Student: The target is a divergent AAA domain-containing protein from Lachnospiraceae, possibly just one domain of it: MDQEKLRITLQIGETIAVEFKRCSNRIENDVYQSVCSFLNRFGGDIYLGVEDDGTVCGVPENAAGDMVKNFIKIISNPNMFTPTIYLSPEIIKYEEKTIIHIHIPISAEVHSFKKEVYDRVDDADVKVTATAQLAMMYIRK

The starting binder is a nanobody: EVQLVESGGGLVQAGESLRLSCAASGSISNVLLAGWYRQPPGKQREGVAAIAIDDTTVYAESVKGRFAISKANAKNTVYLQMNSLRPEDTAVYYCKVLDDFDHYWGQGTQVTVSS

This is the structural model for those sequences.
Amino acid sequence: MDQEKLRITLQIGETIAVEFKRCSNRIENDVYQSVCSFLNRFGGDIYLGVEDDGTVCGVPENAAGDMVKNFIKIISNPNMFTPTIYLSPEIIKYEEKTIIHIHIPISAEVHSFKKEVYDRVDDADVKVTATAQLAMMYIRK
Amino acid sequence: EVQLVESGGGLVQAGESLRLSCAASGSISNVLLAGWYRQPPGKQREGVAAIAIDDTTVYAESVKGRFAISKANAKNTVYLQMNSLRPEDTAVYYCKVLDDFDHYWGQGTQVTVSS
């Protein structure tokens, strides 16, 4: 991971393609919602251990490995994430802190998390509830 | 588990029509969305038309006004009426069904439109 590129990303802040999440020792549902919305849109990058303002607080170093394993388990579970996908989060060090970086590609399919479809609008994850929007998302893939 | 069988493909002349059918069988629970995709030769698969449980329909811009999607719920069948066919509509056409957020695909049916 290019440390200078990461520094610039943190300075710019959250965008349609970049999400910051402050995490402790576990990954919450809102991260999986972001994974879903990025897959359904243009892809992007999620940084765990980063506050909304770009401040790096880190994740516990001794928990990071288990957090990555649990993430992979959730996105590979068809009862939680449909269709399933394999992503390989990266554990990186930045200024003596540990960050988990998740790169999310564009997907050829429309994904759901816990039977809800999320889209990416600006820097927000938006639940898709309208039938016409759902149909349009599917046809554009 | 849902199984999908497409039919109605074939070879036709430009300007003619075809009607594709997609019959669903097996353990059908809650079909939220059904639709048609196509894969032209040497290209990526692309969406063509979709119909939702409430009969809302959407179409790709390239087929709007020429193709019509419909369904017969009593027969668990989705149709694609393709009118004014063009050589660029040549593709393998796939049926897709979203049943309770599970994704099912048919095996595909060839449509060839000659000039």

Where does it sit?

Tutor: Against the target's helical stretch from T131 to I139, with CDR3 reaching P83, S112, K115 and V117. Numbering is sequential along each chain, so it follows no antibody scheme. Every structure and change in binding here is a prediction, not a measurement.

Student: The binder's H103, in CDR3, rests against target P83 and Y138. How does H103N affect recognition?

Tutor: Predicted recognition improves, making this the running best. N103 only grazes Y138, and binder K96 loses its contact with that ring. Fewer contacts don't explain a gain, though the smaller side chain may be easier to accommodate.

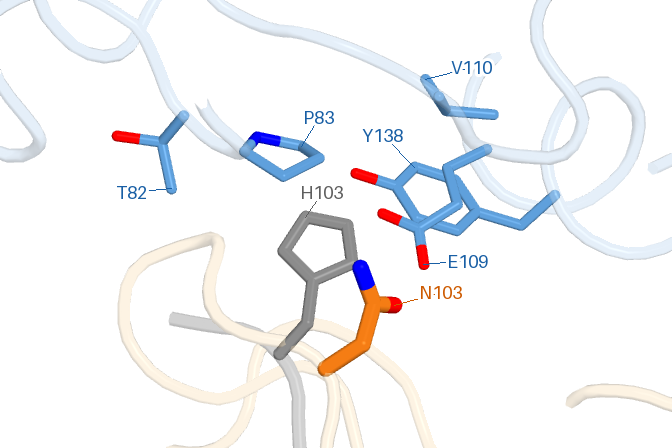
H103N, with the old side chain gray, the new one orange, and target residues including P83, E109 and Y138 blue. In every panel, a dashed line is a polar contact in that particular model; the description keeps to bonds found in a majority of the models.

Student: Binder L98, also in CDR3, lies against target Y138. Does L98I lose or gain affinity?

Tutor: It gains predicted affinity and is carried forward. I98 still meets Y138, while binder L32 picks up target L134 and binder T56 loses a hydrogen bond to target T131. Branching nearer the backbone may suit this space better.

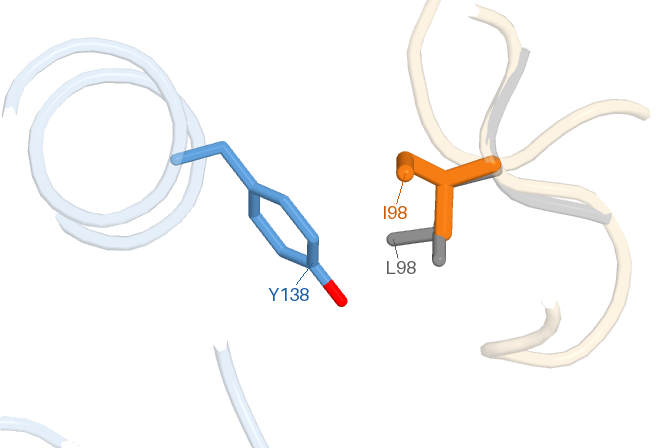
L98I beside target Y138.

Student: Binder L33 in CDR1 touches target A135 and Y138. In CDR2, D54 hydrogen-bonds to target T131 and T56 touches target A132. Would dropping the combination L33F, D54E and T56F mean missing a better binder?

Tutor: No, predicted binding falls sharply, and no reliable placement emerges. Larger side chains may crowd the helix, but the blame can't be divided among them.

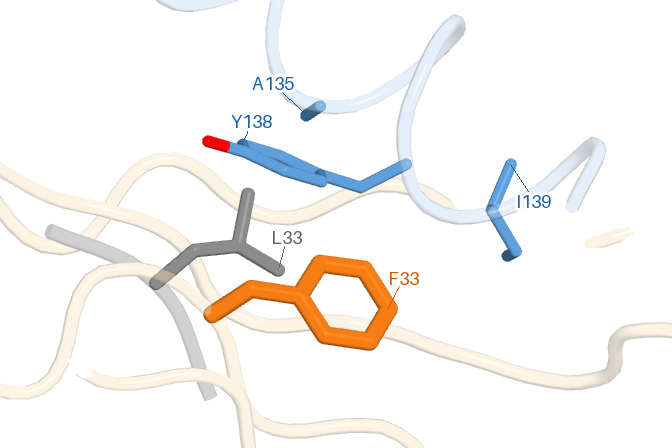
L33F with target A135, Y138 and I139.

Student: Binder I98 leans on target Y138. Does I98F bind less or more avidly than the running best?

Tutor: Far less avidly, by prediction, with no trustworthy bound structure. Aromatic rings can stack well, but phenylalanine's probably doesn't fit here.

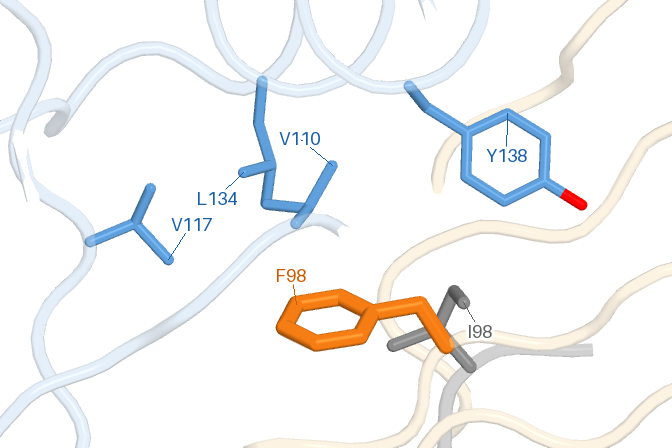
I98F among target V110, V117, L134 and Y138.

Student: Binder D102, in CDR3, just brushes target T82. What does D102E do to recognition?

Tutor: Modelled recognition improves, and this becomes the running best. E102 settles against T82. The charge is unchanged, so the extra methylene's reach is the likely benefit.

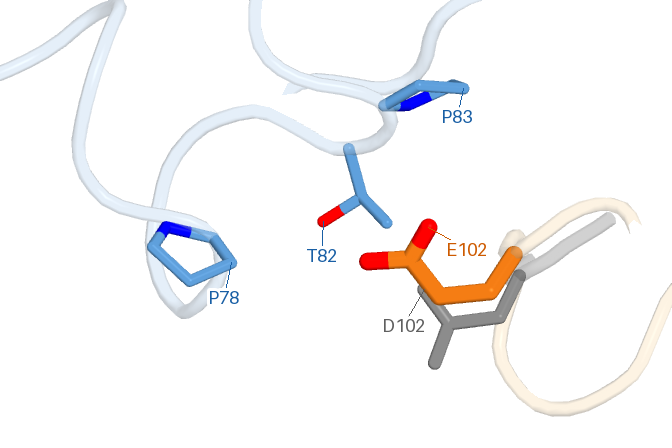
D102E near target P78, T82 and P83.

Student: Binder L33 touches target A135 and Y138, A50 in CDR2 touches target I139, and F101 in CDR3 covers target T82, S112, K115 and V117. Do L33V, A50T and F101Y together lose or gain affinity?

Tutor: Neither, in the prediction, so the running best stands. V33 meets L134 and Y138. T50 hydrogen-bonds to the A135 backbone and contacts A135, Y138 and I139. Y101 keeps the ring's partners and hydrogen-bonds to the K115 backbone, and binder A52 gains target T131. These additions don't explain the level result.

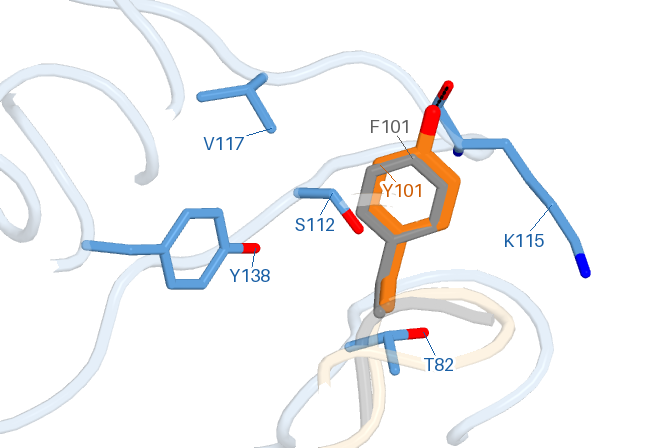
F101Y with target T82, S112, K115, V117 and Y138.

Student: Binder N103 skims target P83, E109 and Y138. If I leave out N103E, do I miss a better binder?

Tutor: No, computed binding declines. E103 presses against E109, and binder A50 loses target I139. Repulsion between the neighbouring negative charges is a plausible cause.

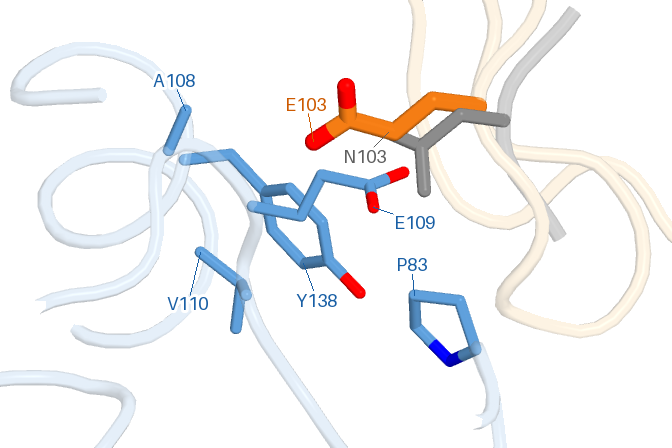
N103E near target P83, E109 and Y138.

Student: Back at binder I98, against target Y138, is I98M less or more avid?

Tutor: Much less avid, as modelled. M98 still touches Y138. Binder L33 gains target L134 and K96 regains Y138, while A50 loses I139. That hardly explains so large a fall, but the position may need isoleucine's compact, branched shape more than it needs mere hydrophobicity.

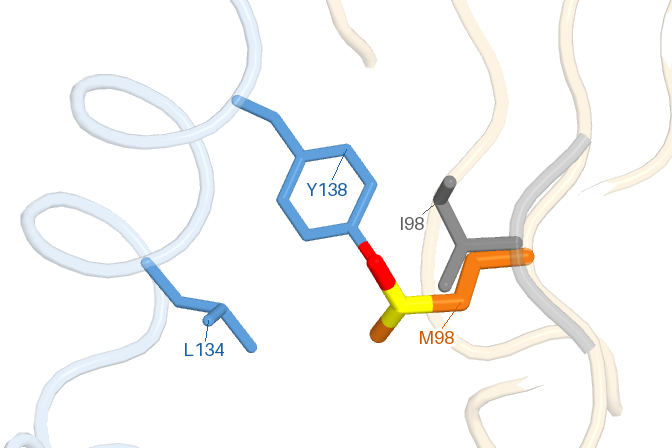
I98M with target L134 and Y138.

Student: How does recognition respond to the reversal N103H, given the binder asparagine's light touch on target P83, E109 and Y138?

Tutor: Predicted recognition suffers badly. H103 lies against those residues and hydrogen-bonds to E109 and the target's V110 backbone. However, binder L32 loses L134 and A50 loses I139. A larger residue here may make local contacts at the cost of seating on the helix.

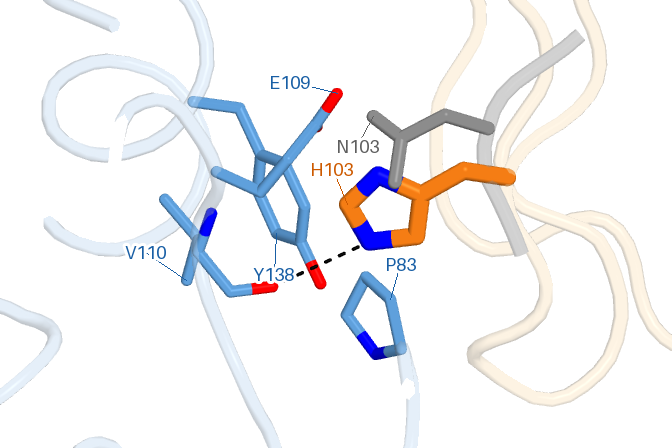
N103H among target P83, E109, V110 and Y138.

Student: Binder L33 contacts target A135 and Y138, A50 contacts I139, and T56 contacts A132. Is affinity lost or gained with L33V, A50T and T56V?

Tutor: Predicted affinity rises, and all three enter the running best. V33 touches L134, A135 and Y138. T50 again bonds to the A135 backbone and lies against A135, Y138 and I139, while V56 stays on A132. Binder Y37 gains target K141, and A52 gains T131. Valine plausibly suits the nonpolar A132, and the earlier level result with L33V and A50T points toward T56V. That design also carried F101Y, though, so the credit stays with the group.

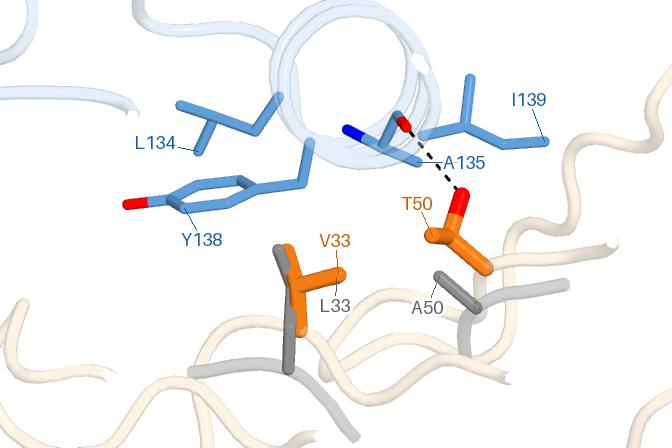
L33V and A50T against target L134, A135, Y138 and I139.

Student: Binder T50 bonds to the target's A135 backbone, I98 meets Y138, and F101 covers T82, S112, K115 and V117. Would skipping the combination T50A, I98L and F101G cost me a better binder?

Tutor: No, binding is predicted to fall steeply, leaving no dependable pose. The design gives up a hydrogen-bonding hydroxyl, isoleucine's shape and a whole ring, and any of those losses could matter.

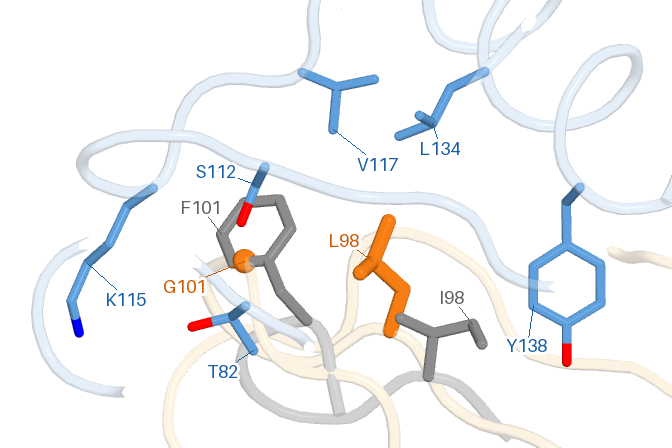
F101G and I98L with target residues including K115, V117, L134 and Y138.

Student: Is F101Y alone less or more avid? The binder's phenylalanine sits on target T82, S112, K115 and V117.

Tutor: About equally avid in the prediction, so F101 stays. Y101 keeps those contacts and adds a hydrogen bond to the K115 backbone. Perhaps that bond only repays the cost of taking the hydroxyl out of water.

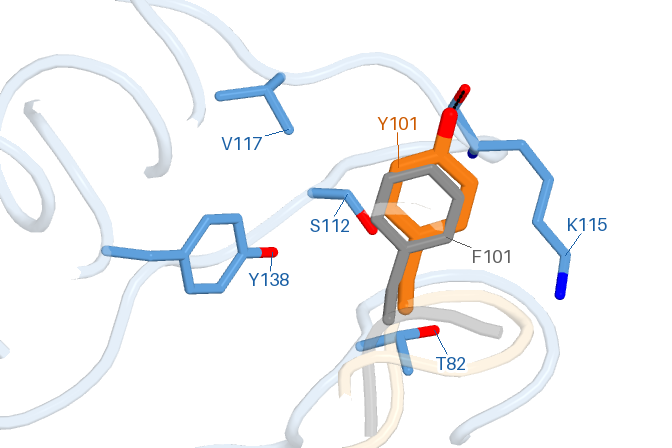
F101Y against target T82, S112, K115 and V117.

Student: Binder Y59, in CDR2, scarcely reaches target I139. What is the effect of Y59L on recognition?

Tutor: Computed recognition looks essentially the same, and Y59 remains. Leucine makes equally faint contact with I139, suggesting a peripheral position.

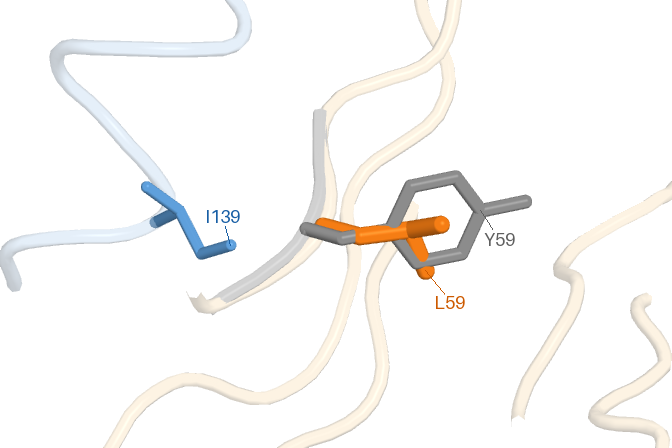
Y59L near target I139.

Student: Binder T50 touches target A135, Y138 and I139, with that backbone hydrogen bond. Does T50Y lose or gain affinity?

Tutor: It loses a great deal of predicted affinity, and the complex can't be modelled with confidence. Tyrosine is probably too bulky for a spot that accommodates alanine or threonine.

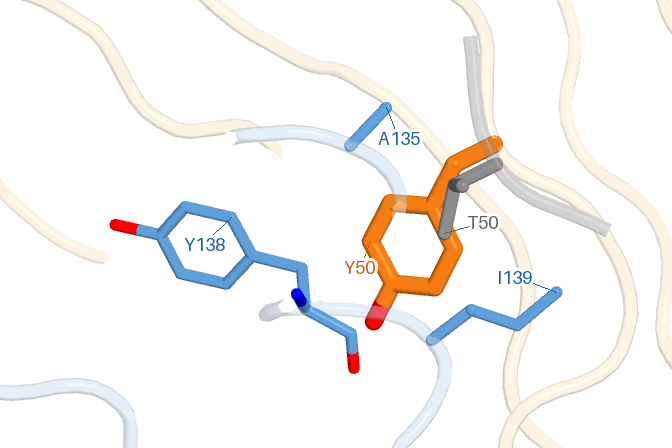
T50Y with target A135, Y138 and I139.

Student: Binder Y59 still only grazes target I139. Would omitting Y59I mean missing a better binder?

Tutor: No, it is expected to bind about the same, so the running best is unchanged. I59 also hardly meets I139, which probably explains why side-chain shape matters so little there.

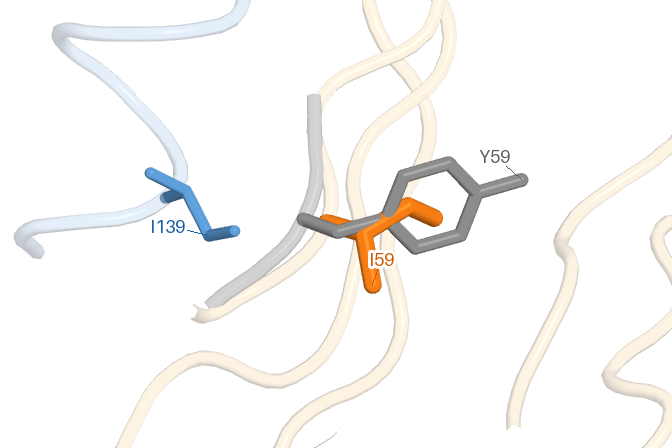
Y59I near target I139.

Student: Which design is best overall?

Tutor: The one carrying L33V, A50T, T56V, L98I, D102E and H103N. It is predicted to bind far better than the start, with a confidently modelled interface: EVQLVESGGGLVQAGESLRLSCAASGSISNVLVAGWYRQPPGKQREGVATIAIDDVTVYAESVKGRFAISKANAKNTVYLQMNSLRPEDTAVYYCKVIDDFENYWGQGTQVTVSS

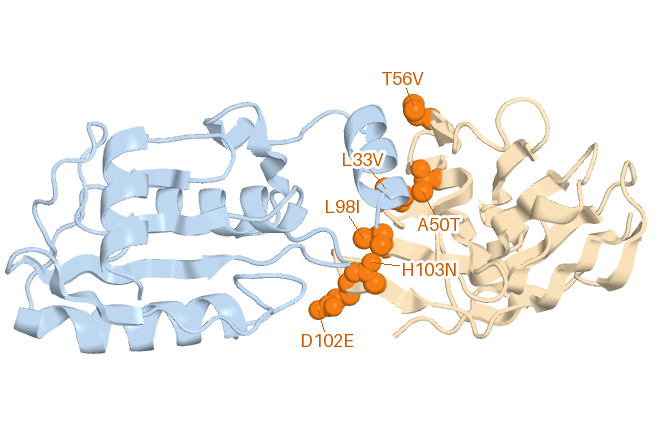
The final complex, with the target pale blue, the binder pale orange and side chains that differ from the start as orange spheres.

Student: What does this target want from a binder?

Tutor: The predictions favor compact side chains along its helix. Binder V33 and I98 meet target Y138, with isoleucine preferred at 98, and a small residue such as T50 fits beside A135 and I139. Binder L32, A52, V56 and V58 cover more of the helix, though V33, T50 and V56 are supported only as a set. Binder Y37 hydrogen-bonds to the Y138 backbone, and D54 to T131.

In CDR3, the favored design has D100 in a salt bridge with target K115, an aromatic ring at 101 over S112, K115 and V117, glutamate at 102 reaching T82, and small, neutral asparagine at 103. Position 59 tolerates the substitutions tried.

The predictions argue against tyrosine at 50, phenylalanine or methionine at 98, and histidine or glutamate at 103, next to target E109. They also caution against judging by added hydrogen bonds, which can accompany unchanged or much weaker predicted binding.